The starting design is a 77-residue minibinder that lays a strand and a helix against its target, the bacterial UPF0102 protein E3J79_02255.

Target sequence: MITKQKALGNRGEKLVADKLEKQGFTILARNYRKQFGEIDLIASNKDLLIFVEVKLRSSNNIDLAELIVPVKQRRISAAAKAYIAEKNYTNKFCRFDVALIYTAADTPCITYIANAFYVCD

Starting binder sequence: MVRYESGDLEVVENPDADSAVRLTLSGPVTEADRAFAERAMRRARGHDLRAWLRLLREVVRYAIRKERDDVTIERLR

Co-folded model of the target and the binder:
């Protein structure tokens, strides 16, 4: 059974996926999970393969530090490396993005952070 | 469907910090937006992780305060 927070998370991921598609990206995977890490969205265009973490927030404070914590970056990086190996993606530049969705207002606000962090071990 | 143009703020470099970003806002760029971007880059005071987090906080707060429903910030350096 989906909790209220999980249902909101799924809606947030759809909003981000729609934004990326309007920008010309193709969504390659959603909720890509490995034992050692996970990625909310994976998308590509002609030149880029992007790995996106989606976060819903009701506060405009402090949560950003938790988003870029090295442990989280390592988990996302590990899942990205696995995806690249599985799909044999060798001709695209990789980028790690974060999408923040502020839900306290009547209209959700998306702040999209492109190139939010670099691949790490 | 009619698509509205997003406004790009030019990359704002802080010479002391050697950092650069591109900020894309929903709607036309105003003088207030430019002033904000310049202040936010100066307040970041670097291009390390802490400075990056400070800049991100400023951008998120600004976007919410100005009711900008779709903002992109791209780290260039």
């Amino acid at each position: 059974m989906i909790t209220k927070q999980k249902a909101l998370g799924n809606r947030g991921e759809k909003l981000v996926a729609d934004k990326l598609e309007k920008q010309g990206f193709t969504i390659l995977a959603r909720n890509y999970r490995k034992q050692f890490g996970e990625i909310d969205l994976i998308a590509s265009n002609k030149d880029l393969l992007i790995f996106v973490e989606v976060k819903l927030r009701s506060s405009n404070n402090i949560d950003l530090a938790e988003l870029i914590v090295p442990v989280k970056q390592r988990r996302i990086s590990a899942a990205a490396k696995a995806y690249i190996a599985e799909k044999n993606y060798t001709n695209k530049f990789c980028r790690f993005d974060v999408a923040l969705i502020y839900t306290a207002a009547d209209t959700p606000c998306i702040t999209y952070i492109a190139n939010a962090f670099y691949v790490c071990d | 469907m009619v698509r509205y143009e997003s406004g790009d703020l030019e990359v704002v470099e802080n010479p002391d910090a050697d950092s650069a970003v591109r900020l894309t806002l929903s709607g036309p760029v105003t003088e207030a937006d430019r002033a904000f971007a310049e202040r936010a880059m100066r307040r970041a005071r670097g291009h390390d992780l802490r400075a990056w987090l400070r800049l991100l906080r400023e951008v998120v707060r600004y976007a919410i305060r100005k009711e900008r429903d779709d903002v992109t910030i791209e780290r260039l350096r």

All structures and outcomes here are computed rather than measured, with each edit judged by how a structure prediction model scores the interface.

The binder's strand 4 extends a target sheet, as binder D69, V71, I73 and R75 form backbone hydrogen bonds with target I110, Y112 and A114. Binder D70 and T72 both engage target K19. Alongside, helix 2 presents L49, W52, L53, L56, V60 and I64 to a largely hydrophobic surface made of target L64, I68, Y102, T111 and I113. Each variant is made from the best design so far and compared with it, and its edits are kept only if it scores better.

## Variant 1: A17P and G46P

With A17P and G46P, predicted affinity is higher. Both positions lie in binder loops and have no lasting contact with the target before or after. Elsewhere, binder R75 gains hydrogen bonds to target Y118 and the backbone of target N115 and A116, while binder W52 stops packing against target I113. Proline restricts the backbone and may steady the fold, although neither edit can be credited alone. Both are carried forward.

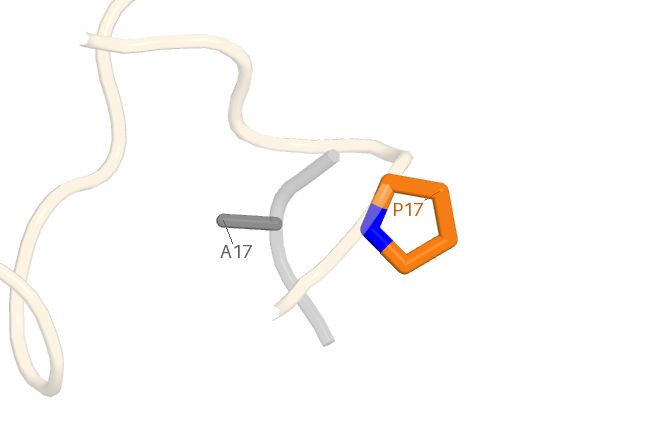
A17P, with the old binder laid onto the new pose, the old side chain gray and the new orange; target residues, blue in close-ups, are too distant to appear. The close-ups each come from a single predicted structure, whose polar contacts are dashed; the description keeps to bonds found in a majority of the models.

## Variant 2: W52F

W52F lowers predicted affinity. In helix 2, the tryptophan hydrogen-bonds to the backbone of target A116. Phenylalanine rests against target I113 but lacks the ring NH needed for that bond, and binder R75 also loses contacts with target N115 and Y118. Aromatic bulk alone appears insufficient here.

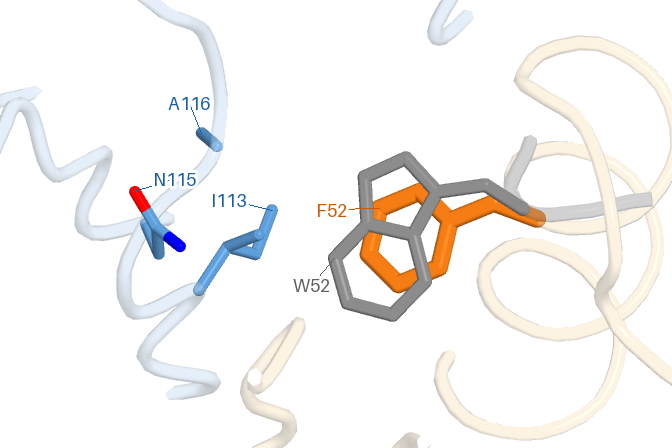
W52F with target I113, N115 and A116.

## Variant 3: A63L and T72A

The variant combining A63L and T72A is inferior by the score. Binder position 63, in helix 2, only grazes target T111 with either side chain. In strand 4, threonine hydrogen-bonds to target K19 and lies against target Y112, whereas alanine has no hydroxyl and scarcely reaches the ring. That loss is a plausible cause, though the larger leucine may contribute.

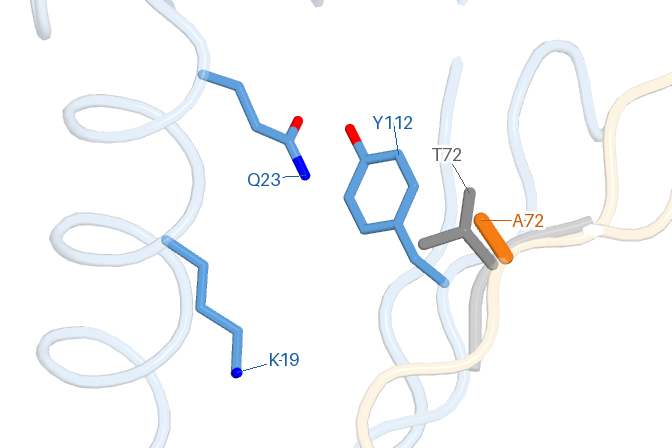
T72A with target K19, Q23 and Y112.

## Variant 4: E67M and R75F

E67M and R75F together give much lower predicted affinity. Binder loop position 67 stays at the fringe of target C109. In strand 4, however, R75 has a network of contacts with target A114, N115, A116 and Y118, of which phenylalanine keeps only a backbone hydrogen bond to N115. Binder W52 and T72 also lose their hydrogen bonds to the target. A nonpolar ring cannot replace arginine's donors, which probably explains much of the drop.

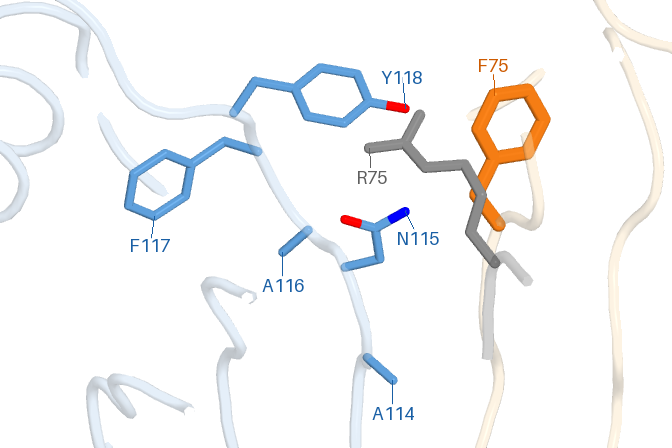
R75F beside target residues A114 to Y118.

## Variant 5: I73M and R75K

Pairing I73M with R75K, both in strand 4, makes a variant far inferior by the score. Methionine keeps the backbone pairing but gives up isoleucine's packing against target I113. Lysine retains the positive charge, yet holds only the backbone bond to target N115, and binder W52 loses its bond to target A116. Charge alone does not seem to sustain arginine's network, though either edit could account for the outcome.

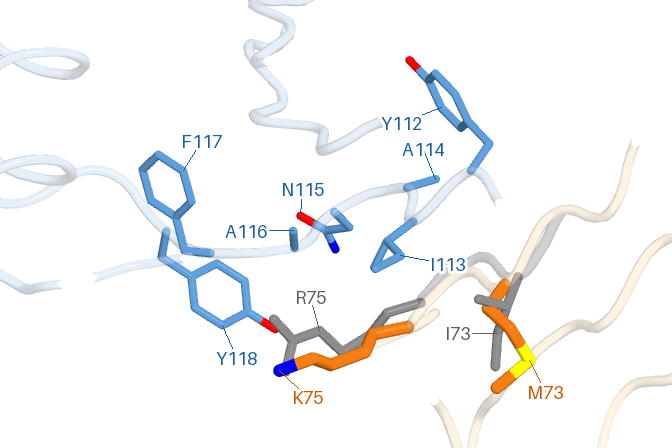
I73M and R75K along target residues Y112 to Y118.

## Variant 6: I73R

With I73R alone, predicted affinity is far lower. Isoleucine pairs with the backbone of target Y112 and A114 and sets its side chain against target I113. The arginine variant cannot be placed reliably, so its contacts are unknown. A long, charged side chain is probably hard to accommodate at this hydrophobic site.

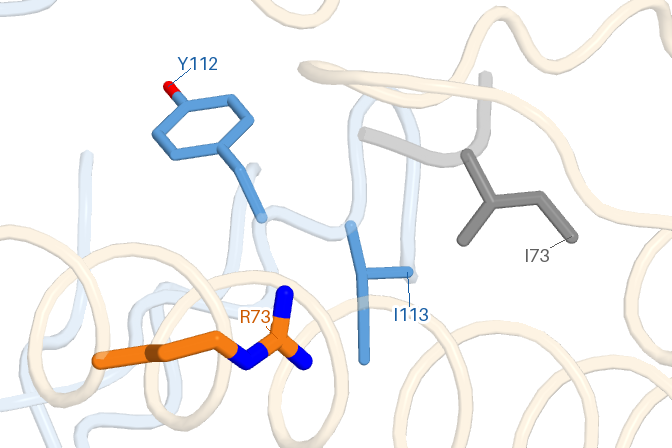
I73R laid onto the earlier design's pose, with target Y112 and I113.

## Variant 7: W52L and D70S

W52L and D70S lower predicted affinity sharply. In helix 2, leucine loses tryptophan's bond to target A116 and finds no consistent partner. In strand 4, serine touches target I110 but forfeits aspartate's salt bridge to target K19. Binder I73 also comes away from target I113. New packing by binder L53, V60 and V71 apparently cannot compensate, and the cost cannot be divided between the edits.

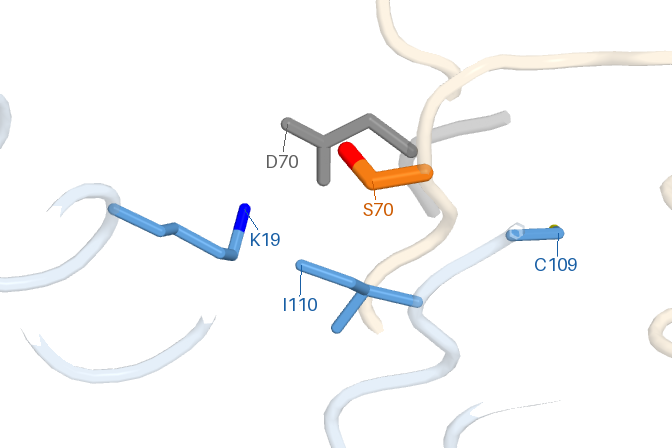
D70S with target K19, C109 and I110.

## Variant 8: L56V

L56V leaves predicted affinity essentially unchanged. The smaller side chain in helix 2 still meets target I113 and now meets target L64 too. Meanwhile, binder L53 loses its contact with target I68, and binder R75 its hydrogen bond to target Y118. These changes may offset one another. Leucine stays in the design.

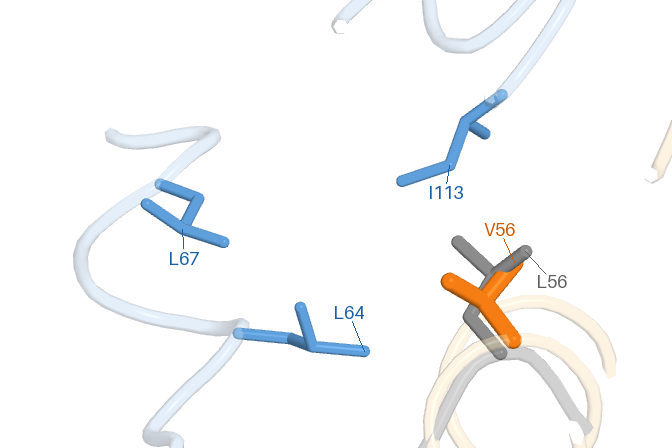
L56V with target L64, L67 and I113.

## Variant 9: R57E and R68G

The R57E and R68G variant is far inferior by the score. Binder R57, in helix 2, only brushes target I62 and L64, as binder loop residue R68 does target C109. The variant has no dependable pose, and such light contacts do not explain why. The shift toward negative charge, or a loop loosened by glycine just before strand 4, could be responsible.

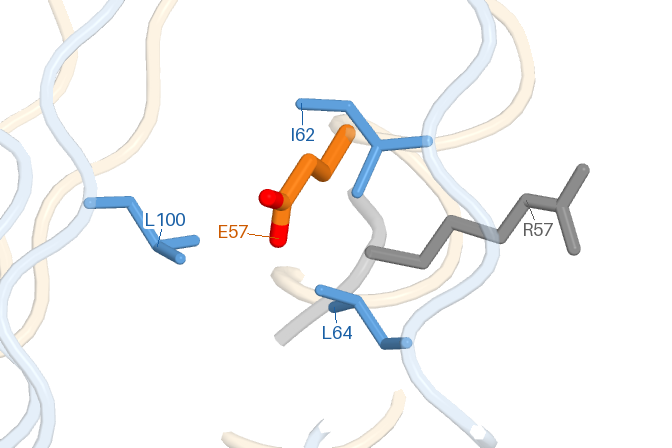
R57E laid onto the earlier design's pose, with target I62, L64 and L100.

## Variant 10: R68L and R75Y

After R68L and R75Y, predicted affinity is much lower. Leucine remains as marginal to target C109 as arginine is. Tyrosine, despite its hydroxyl, keeps only the backbone bond to target N115. In helix 2, binder W52 and L56 lose their contacts with target A116 and I113, respectively. The resemblance to R75F points to binder position 75 as the likelier cause.

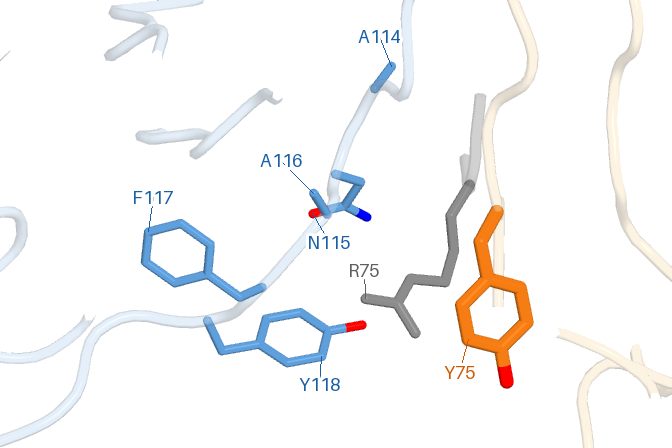
R75Y beside target residues A114 to Y118.

## Variant 11: R68H and R77Y

R68H with R77Y scores about level with the best design so far. Histidine skims target C109 just as arginine does. At the binder's C-terminus, the hydrogen bond to target Y118 comes from the backbone and survives the change to tyrosine. Neither arginine side chain appears essential, and neither edit is kept.

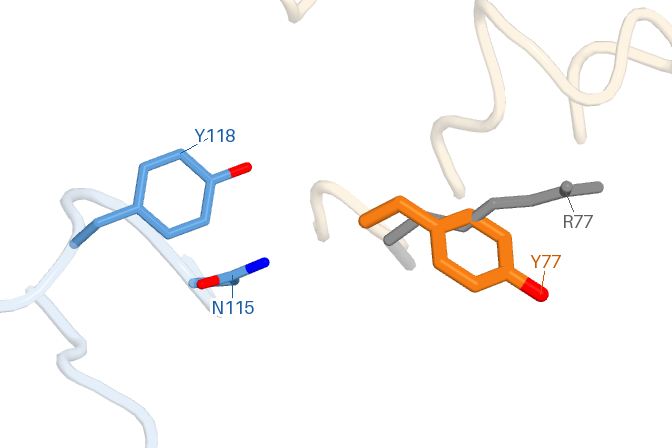
R77Y with target N115 and Y118.

## Variant 12: V71I and R75Q

V71I and R75Q, both in strand 4, yield lower predicted affinity. Glutamine preserves only the backbone bond to target N115, and binder W52 again loses its bond to target A116. Isoleucine stays paired with target Y112, but target I110 now pairs with binder R68 in place of binder positions 69 and 71. The salt bridge from binder D70 to target K19 also disappears. Both ends of the strand are disturbed, so both edits may matter.

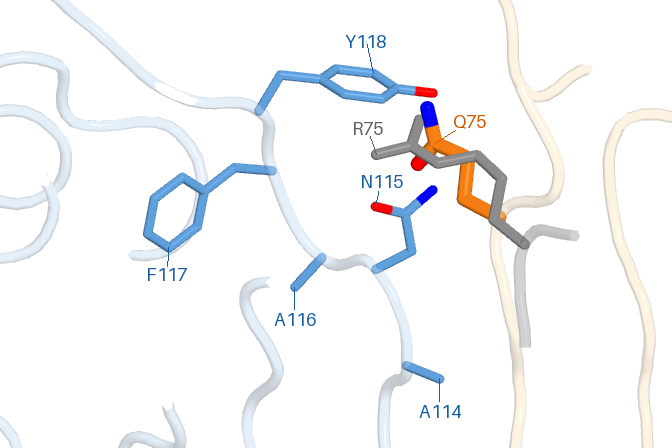
R75Q beside target residues A114 to Y118.

## Variant 13: I73M and E74Q

Combining I73M and E74Q lowers predicted affinity greatly. Methionine again keeps the strand pairing without packing against target I113. Next to it, glutamine still lies against target A114 but, being neutral, loses glutamate's salt bridge to target R95. Hydrogen bonds from binder W52 and R75 are lost too. The result fits a preference for isoleucine at binder position 73, although the missing charge may share responsibility.

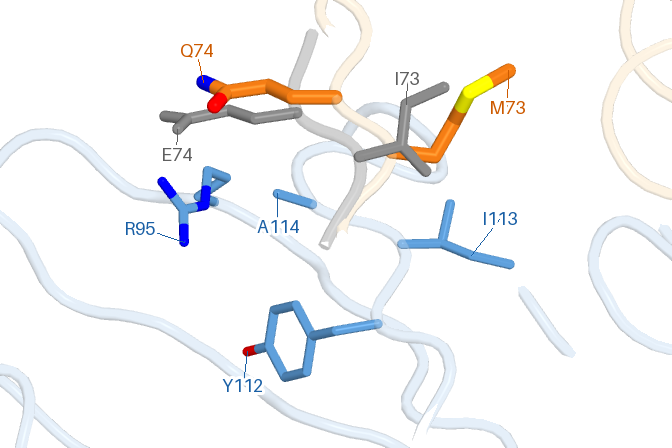
I73M and E74Q with target R95, Y112, I113 and A114.

## Variant 14: V60H and D70Y

With V60H and D70Y, the design is far inferior by the score. Beforehand, V60 in helix 2 sits against target T111, and D70 in strand 4 forms the salt bridge to target K19. Afterward, the pose is too uncertain to assign contacts. Histidine may crowd a site suited to a small hydrophobic residue, while tyrosine removes the complementary charge.

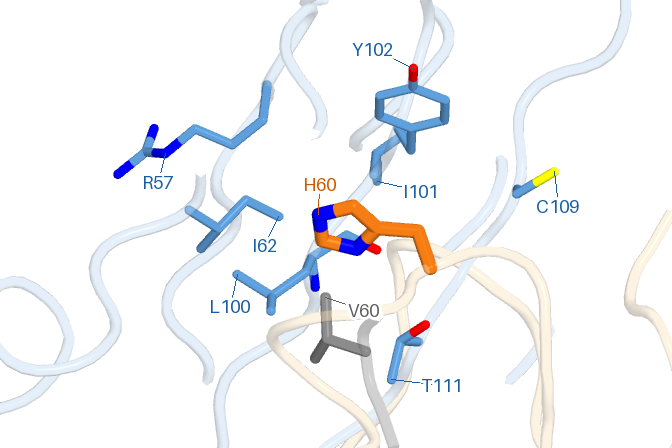
V60H laid onto the earlier design's pose, with target residues including I62, L100, Y102 and T111.

## Variant 15: E10L

E10L raises predicted affinity. The position lies in the binder's strand 2, where neither glutamate nor leucine makes sustained contact with the target. The only new contact is elsewhere, between binder V71 and target T111. Leucine may favor the binder's own sheet and so help seat strand 4, but the contacts do not establish this. The edit is carried forward with the prolines.

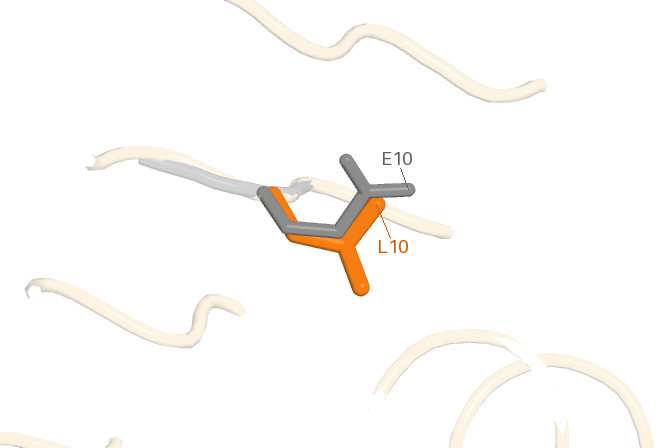
E10L, with no target residue near enough to be drawn.

## Variant 16: D70E

D70E makes no appreciable difference to predicted affinity. Glutamate preserves the salt bridge from strand 4 to target K19 and adds packing against that lysine, while binder V71 loses its contact with target T111. Negative charge seems to matter more here than side-chain length. Aspartate is retained.

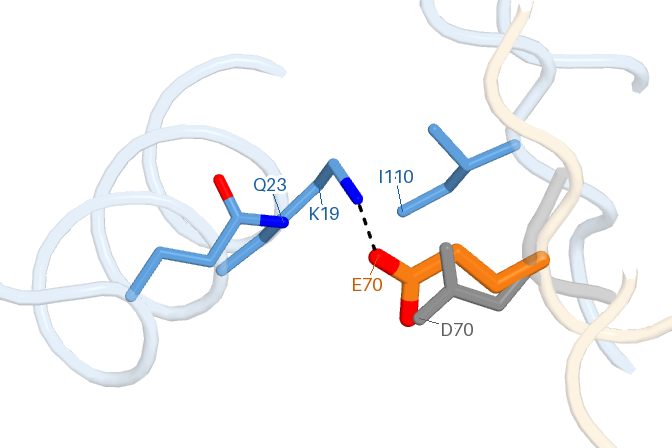
D70E with target K19, Q23 and I110.

## Variant 17: R61Y and R77M

R61Y and R77M produce a variant on a par with the best design so far. In helix 2, tyrosine trades arginine's packing against target I62 for hydrogen bonds to the backbone of target N60 and I62, plus packing against N60. The terminal methionine loses the backbone bond to target Y118 and only grazes target N115, and binder V60 and V71 lose some packing. Gains and losses may cancel, and neither edit is kept.

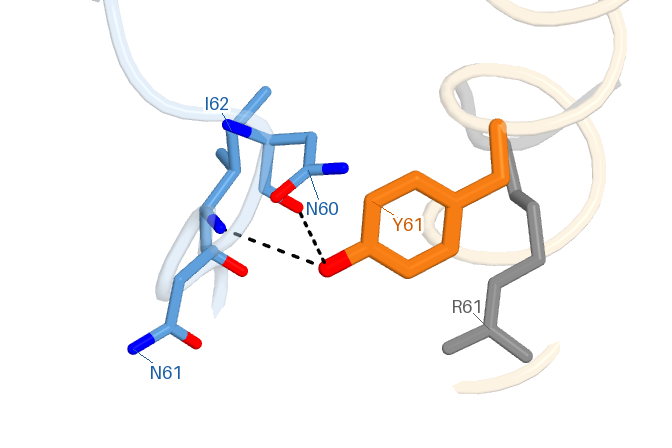
R61Y with target N60, N61 and I62.

## The final design and what the target favors

The best design overall is variant 15, which carries E10L, A17P and G46P. Its predicted affinity is far higher than that of the starting design, and its interface is modelled with confidence.

Final binder sequence: MVRYESGDLLVVENPDPDSAVRLTLSGPVTEADRAFAERAMRRARPHDLRAWLRLLREVVRYAIRKERDDVTIERLR

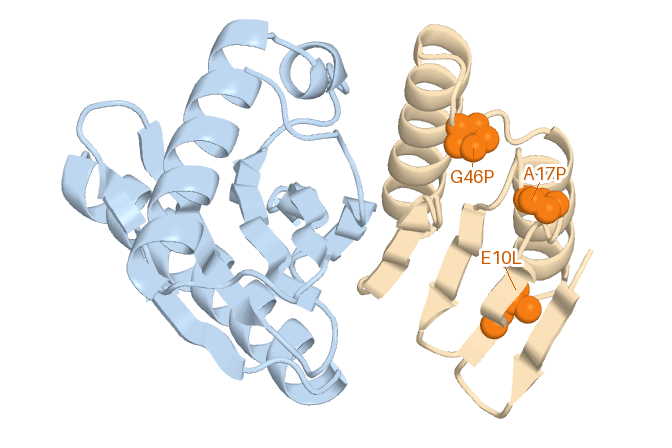
The final complex, with the target pale blue, the binder pale orange and the side chains changed by E10L, A17P and G46P as orange spheres.

The predictions favor a binder strand that pairs with target I110 to A114 and matches the neighboring side chains. That means an acidic residue at binder position 70 and a threonine at 72 for target K19, isoleucine at 73 against target I113, and glutamate at 74 for target R95. Arginine at binder position 75 supplies hydrogen bonds to target N115, A116 and Y118 in a network that no tested replacement reproduces. Much of this evidence comes from paired edits, so individual contributions remain inferred.

On the binder's helix 2, the predictions favor tryptophan at 52 for its bond to target A116, leucine or valine at 56, and probably a compact hydrophobic residue at 60, with L49, L53 and I64 completing the face. They disfavor arginine at binder position 73, removal of the donor at 52, and combinations that replace R75, strip the strand's acidic groups, or join R57E with R68G. Every retained edit lies outside the interface, so the favored course is to preserve the contact residues and seek gains in the loops and sheet that support them.